Researcher: The target is RlpA, a probable endolytic peptidoglycan transglycosylase from Bacteroidota, and the binder is a nanobody.

Target sequence: MKKFLYLFVTIIVFTSCGKYVTKTGKASYYSDNLRGNKTANGERYQPSEYTAAHKKLPFNTTVKVTNLNNNKTVTVRINDRGPYVSGRIIDLSKAAAKELGMLNSGVVNVKIKYKRKNQ

Starting nanobody: QVQLVESGGGLAQAGGSLRLSCAASGRTSSIVVMAWFRQPPGKEREFVAAGSWRGLSTYYADSVKGRFTISRDNAKNTVYLQMNSLKPEDTAVYYCAASLNEDVDSEEDFDYWGQGTQVTVSS

Predicted structure:
Amino acid sequence: MKKFLYLFVTIIVFTSCGKYVTKTGKASYYSDNLRGNKTANGERYQPSEYTAAHKKLPFNTTVKVTNLNNNKTVTVRINDRGPYVSGRIIDLSKAAAKELGMLNSGVVNVKIKYKRKNQ
Amino acid sequence: QVQLVESGGGLAQAGGSLRLSCAASGRTSSIVVMAWFRQPPGKEREFVAAGSWRGLSTYYADSVKGRFTISRDNAKNTVYLQMNSLKPEDTAVYYCAASLNEDVDSEEDFDYWGQGTQVTVSS
């Protein structure tokens, strides 16, 4: 005679719950002459939009960028790939770079923060 | 295997313009970064400009920023260097180079090179 006692565990699945990731590196921004050119996700670059390039993040990931020199922040959406130069972790649209106060310096140290989806 | 062929070099006056082209062939889907280097007479080869093969990110040496523009035509697998406001110190052999690396730091990270094209800028 075999008796099995089963415990029902209700698994609550939380979608969109993720761990935040912080990375540091250098940021630059797109040249003005790139207006209207296609980004890696097929959109066209609009300098007035808050967009960015990243090597690996899924397209449409939202990223908070902090300029470590002045503590200004901006939120951008990933729609492009790159940069591939050592030490650079993100390239910003002109509007995002302006909000970070980095237009004169061109290249600044940044911290980026984004939510990673659960695996 | 990637092959690179530069063209568009020649003689220009100071203040003038030239456009260099670099046609890539072979396994071009493996390319991550395209760059231009130059070797002035009697000097070491130096970096000029780089661009992502599949995105818009670009990088320029300070000496050419605002005057030179790297661009590409994906349909032709061709990278361009538009050189405006030319100066005699821009005189050099210009090389196109391709890297398969996602983290480029120096010319040693470039796997394929063209034969070079001479640019001469007279005063």
């Amino acid at each position: 005679m075999k008796k099995f006692l089963y415990l029902f565990v209700t698994i609550i699945v939380f979608t969109s719950c993720g761990k935040y990731v912080t990375k540091t590196g250098k940021a630059s921004y797109y040249s003005d002459n790139l207006r209207g050119n296609k980004t890696a996700n097929g959109e066209r670059y609009q300098p007035s939009e808050y967009t960015a390039a990243h090597k690996k993040l899924p397209f449409n990931t939202t990223v908070k960028v902090t300029n470590l020199n002045n503590n200004k922040t901006v939120t951008v959406r990933i729609n492009d790939r790159g940069p591939y130069v050592s030490g650079r972790i993100i390239d910003l649209s002109k509007a995002a770079a302006k909000e970070l106060g980095m237009l004169n310096s061109g290249v600044v140290n940044v911290k980026i923060k984004y939510k990673r989806k659960n695996q | 295997q990637v092959q690179l062929v530069e063209s568009g070099g020649g003689l220009a006056q100071a203040g003038g313009s030239l456009r260099l082209s670099c046609a890539a062939s072979g396994r071009t889907s493996s390319i991550v970064v395209m760059a231009w280097f130059r070797q002035p007479p009697g000097k070491e080869r130096e970096f000029v400009a780089a661009g992502s093969w599949r995105g818009l990110s670009t990088y320029y040496a300070d000496s050419v920023k605002g005057r030179f523009t790297i661009s590409r035509d994906n349909a032709k697998n061709t990278v361009y260097l538009q050189m405006n406001s030319l100066k005699p110190e821009d005189t050099a052999v210009y090389y196109c180079a391709a890297s398969l690396n996602e983290d480029v730091d120096s010319e040693e990270d470039f796997d394929y090179w063209g034969q070079g094209t001479q640019v001469t800028v007279s005063s």

Where is the site?

Modeller: Mostly on target loops, notably D80 to R88. Numbering each chain sequentially, without an antibody scheme, the binder's CDR1 meets target Y84, CDR2 reaches a patch around target Y30 and Y45, and CDR3 lies by target K55, K56 and S86. All structures and outcomes here are computed, with nothing measured.

Researcher: Does V to P at position 33 make a weaker or stronger partner?

Modeller: Far weaker, by prediction. Binder V33 rests against target Y84, while the mutant has no reliable pose. Proline may distort the supporting backbone.

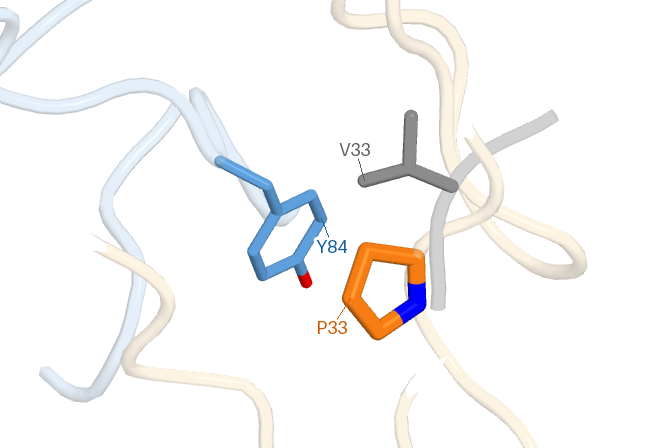
V to P at position 33 near target Y84, with the old side chain gray, the new one orange and target residues blue. Throughout, dashed lines are the polar contacts of just the one model drawn; the text goes by what most predictions agree on, which may be fewer bonds.

Researcher: Do L to N at 56, E to V at 102 and D to T at 105 give a better or worse binder?

Modeller: A much worse one, as modelled, with no dependable placement. Binder L56 had nestled among target Y30, L34, N37, K38, T39 and Y45, binder E102 formed a salt bridge with target K56, and binder D105 met target S86. Losing hydrophobic packing or charge pairing could each hurt.

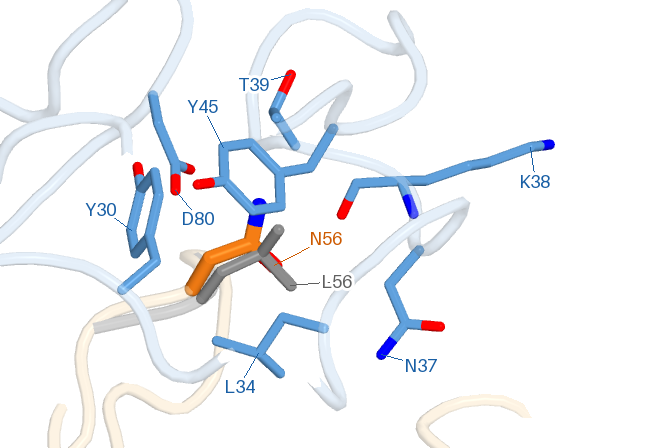
L to N at position 56, overlaid on the earlier pose, with target Y30, L34 and Y45.

Researcher: Do S to G at 99 and V to L at 104 make it stickier?

Modeller: No, it is predicted to be less sticky. Binder V104 shares backbone hydrogen bonds with target Y84 and S86, whereas leucine only grazes target Y84 and V85. Binder E102 also loses its backbone hydrogen bond to target K55. Position 99 has no stable contact either way, but either mutation might shift CDR3.

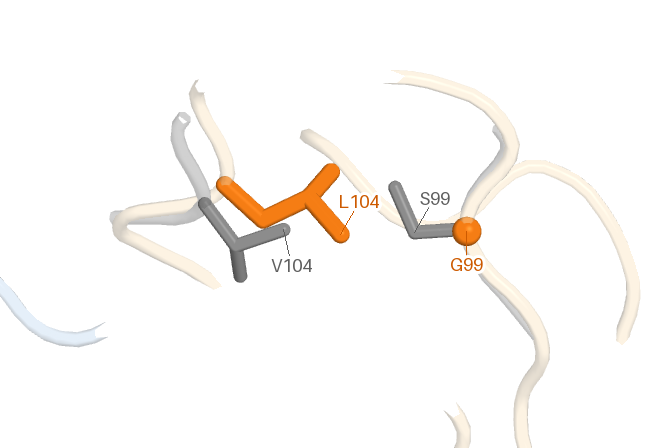
V to L at position 104 and S to G at 99, with the old binder overlaid on the new pose.

Researcher: Is the mutant with V to A at 33, E to D at 102 and V to T at 104 weaker or stronger?

Modeller: Neither, by prediction, so the starting design remains the incumbent. Binder A33 still meets target Y84, and D102 keeps only the salt bridge to target K56. Binder T104 loses the backbone bond to target S86 but engages target Y84 more, while binder S52 gains a hydrogen bond to the target's R81 backbone. Gains and losses may cancel.

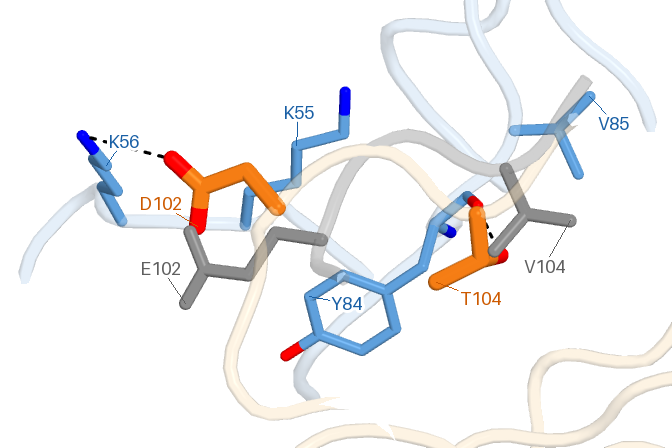
E to D at position 102 and V to T at 104, with target K55, K56, Y84 and V85.

Researcher: Is it better or worse with S to N at 52 and D to I at 103?

Modeller: Far worse in the predictions, which settle on no pose. Binder S52 had sat against target Y84, and binder D103 against target S86. Asparagine may crowd the ring, or isoleucine may suit its polar neighbour poorly.

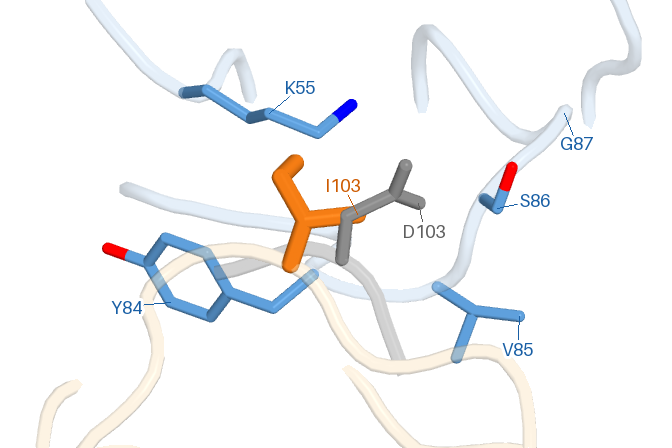
D to I at position 103, with target K55 and Y84 to G87.

Researcher: Does D to S at position 105 make it stickier?

Modeller: Yes, stickier as computed, and this mutant becomes the incumbent. Aspartate lay against target S86, which serine only brushes. That contact doesn't explain the gain, though shedding a charge from an acidic loop might help.

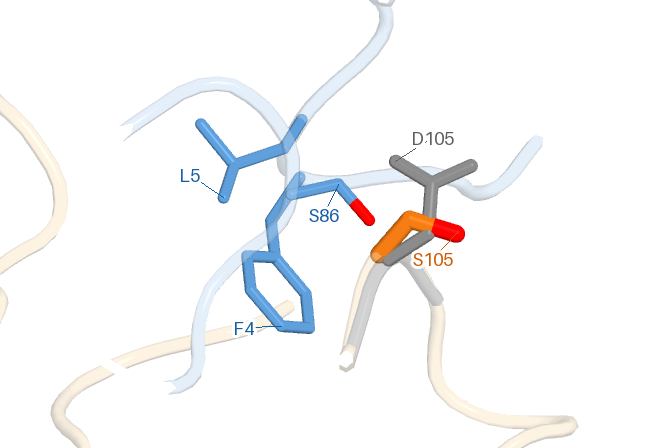
D to S at position 105, with the old binder overlaid on the new pose and target F4, L5 and S86.

Researcher: Do Y to W at 59, S to N at 105 and S to Y at 106 weaken or strengthen it?

Modeller: They greatly weaken predicted binding. Binder Y59 lies against target P83, V85 and R88, whereas tryptophan meets target Y84 and V85. Binder N105 gains a hydrogen bond to target S86, but binder E102 loses its backbone bond to target K55. Position 106 still has no lasting contact. The larger ring may fit poorly, though its effect isn't isolated.

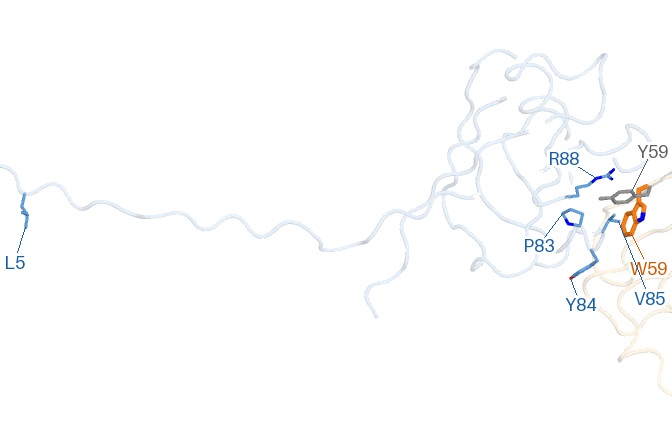
Y to W at position 59, with target P83, Y84, V85 and R88.

Researcher: Do A to V at 50 and E to D at 102 make a better or worse binder?

Modeller: A better one, by prediction, and both carry forward. Binder V50 lightly touches target V85, where alanine had no consistent contact. Binder D102 keeps glutamate's backbone bond to target K55 and its contact with target Y84. Valine may fill a little space, or the shorter acid may sit more easily.

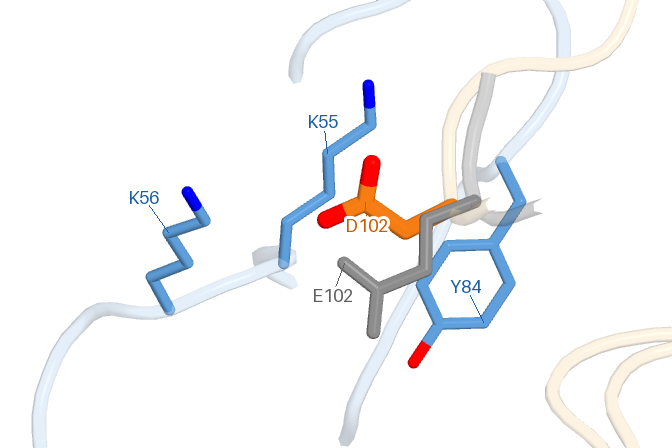
E to D at position 102, with target K55, K56 and Y84.

Researcher: Is it stickier with V to A at 33, L to T at 100 and V to I at 104?

Modeller: Yes, it is modelled as stickier, and all three join the incumbent. Binder I104 keeps the backbone bonds to target Y84 and S86 and adds packing against that tyrosine, which binder A33 now only skims. Position 100 makes no stable contact. Binder S52 gains a bond to the target's R81 backbone and binder S57 meets target G82, although binder D103 loses its bond to the target's S86 backbone. At 104, valine, threonine and isoleucine all retain backbone pairing, unlike leucine, so branching at the beta carbon may help.

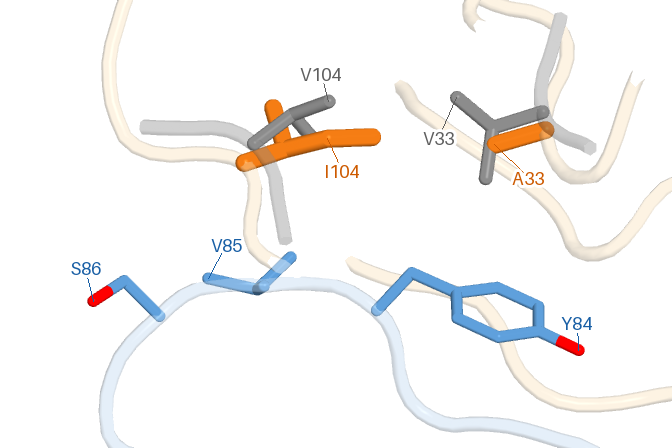
V to I at position 104 and V to A at 33, with target Y84, V85 and S86.

Researcher: Is the mutant with S to Q at 52, G to K at 55 and D to Q at 102 weaker or stronger?

Modeller: Much weaker, as predicted, and without a trustworthy pose. Binder S52 and G55 had sat beside target R81, where long side chains may not fit. Neutral glutamine at 102 also cannot keep the incumbent's salt bridge to target K56.

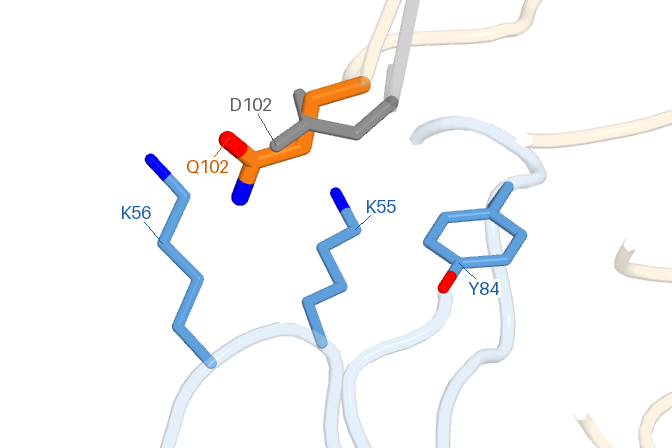
D to Q at position 102, overlaid on the earlier pose, with target K55, K56 and Y84.

Researcher: What about R to N at 54, L to Q at 56 and D to N at 102: better or worse?

Modeller: Far worse computationally, with no clear docking. Binder R54 only brushed target T39 and A40. Likelier causes are the polar amide replacing leucine by target Y30 and Y45, or the lost charge opposite target K56, but these cannot be separated.

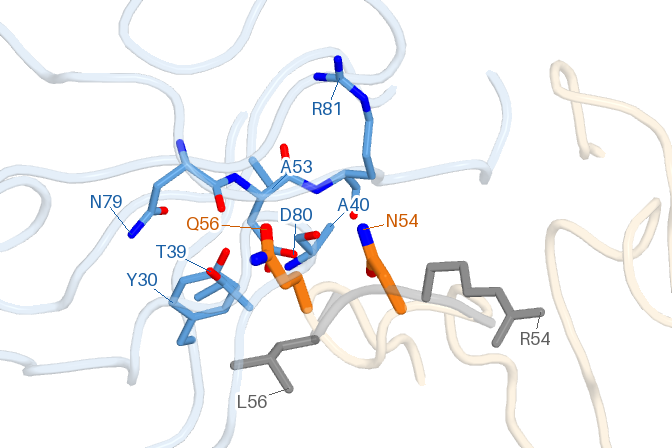
L to Q at position 56 and R to N at 54, overlaid on the earlier pose, with target Y30, T39, A40 and D80.

Researcher: Does G to L at position 55 make it stickier?

Modeller: No, far less sticky by prediction, with no reliable pose. Binder G55 just touches target A40, D80 and R81. This lone mutation suggests that the turn needs glycine's small size or backbone freedom.

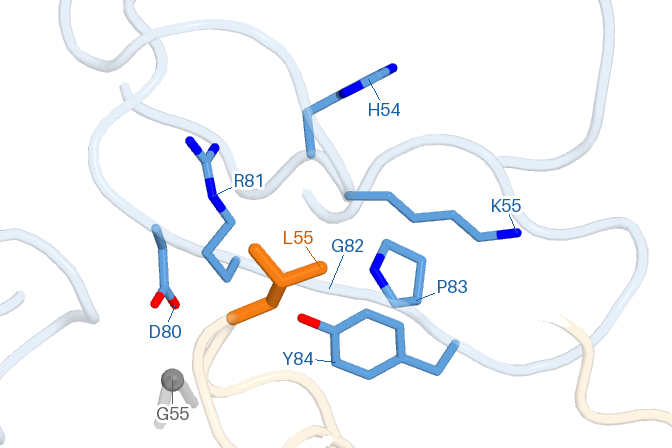
G to L at position 55, overlaid on the earlier pose, with target D80 to Y84.

Researcher: Do L to K at 56 and D to N at 103 give a weaker or stronger partner?

Modeller: A far weaker one is expected, and its placement is uncertain. Lysine brings charge to the patch around target Y30, L34 and Y45 that held leucine. Binder D103 had a hydrogen bond to target S86 and a salt bridge to target K55, and asparagine cannot form the latter. Either change could matter.

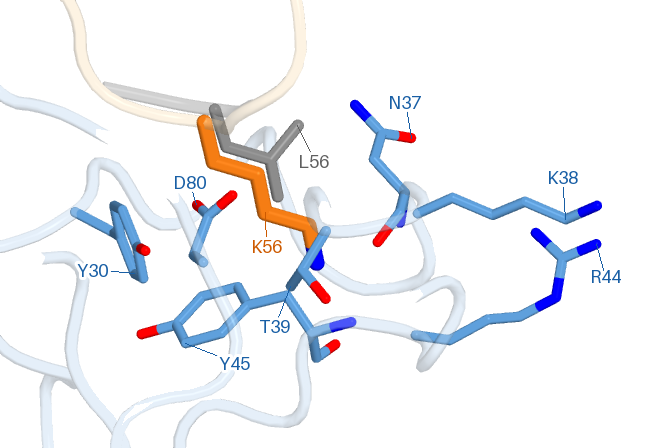
L to K at position 56, overlaid on the earlier pose, with target Y30, K38, Y45 and D80.

Researcher: Does V to I at position 32 make a better or worse binder?

Modeller: Neither; predicted binding stays comparable, and the incumbent stands. Both side chains lean on target Y84, so the extra carbon seems tolerated, although binder S52 loses its bond to the target's R81 backbone.

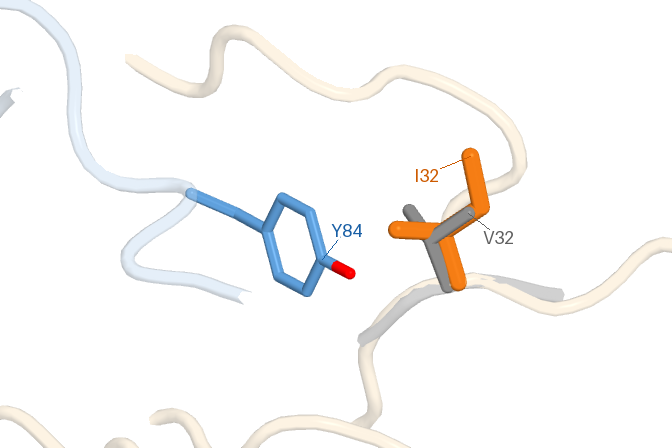
V to I at position 32, with target Y84.

Researcher: Is it stickier with V to I at 32, V to A at 50 and S to D at 105?

Modeller: No, less sticky as modelled. Binder I32 still meets target Y84, and binder S52 again loses its bond. Binder A50 gives up the light touch on target V85, while binder D105 settles against target S86. Since the mutation at 32 alone changes little, the two reversions probably account for the decline.

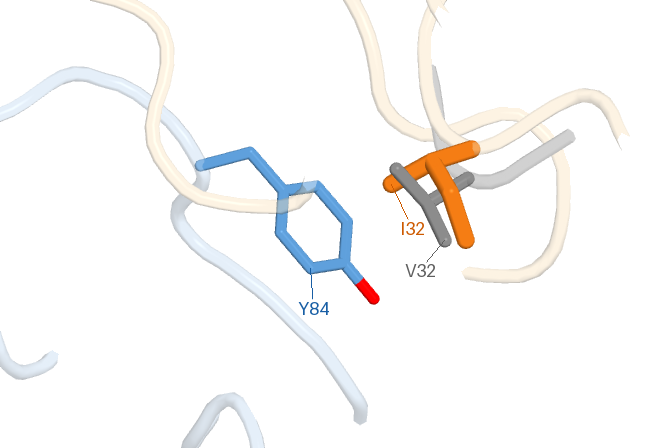
V to I at position 32 in the combined mutant, with target Y84.

Researcher: Which design is best overall?

Modeller: The incumbent: QVQLVESGGGLAQAGGSLRLSCAASGRTSSIVAMAWFRQPPGKEREFVAVGSWRGLSTYYADSVKGRFTISRDNAKNTVYLQMNSLKPEDTAVYYCAASTNDDISSEEDFDYWGQGTQVTVSS

It carries V to A at 33, A to V at 50, L to T at 100, E to D at 102, V to I at 104 and D to S at 105. It is predicted to bind far better than the start, with a confidently modelled interface.

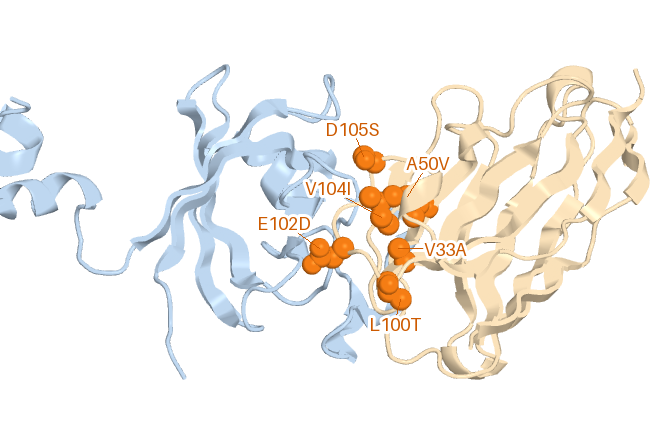
The final complex, with the target pale blue, the binder pale orange and side chains that differ from the start as orange spheres.

Researcher: What does this target want from a binder?

Modeller: In CDR2, the predictions favor hydrophobic L56 against the patch around target Y30 and Y45, with glycine at 55. They favor small hydroxyl side chains at 52 and 57, bonding to the target's R81 backbone and D91 respectively, and tyrosine at 59 against target V85 and R88.

Around target Y84, they favor valine or isoleucine at 32 and a beta-branched residue at 104 that preserves backbone pairing. Acids at 102 and 103 complement target K56 and K55, while serine fares better than aspartate at 105.

They disfavor proline at 33 and bulk at 55. On evidence from combined mutations only, they also disfavor polar or charged residues at 56, larger ones at 52 and 59, leucine at 104, and removing the charge at 102 or 103.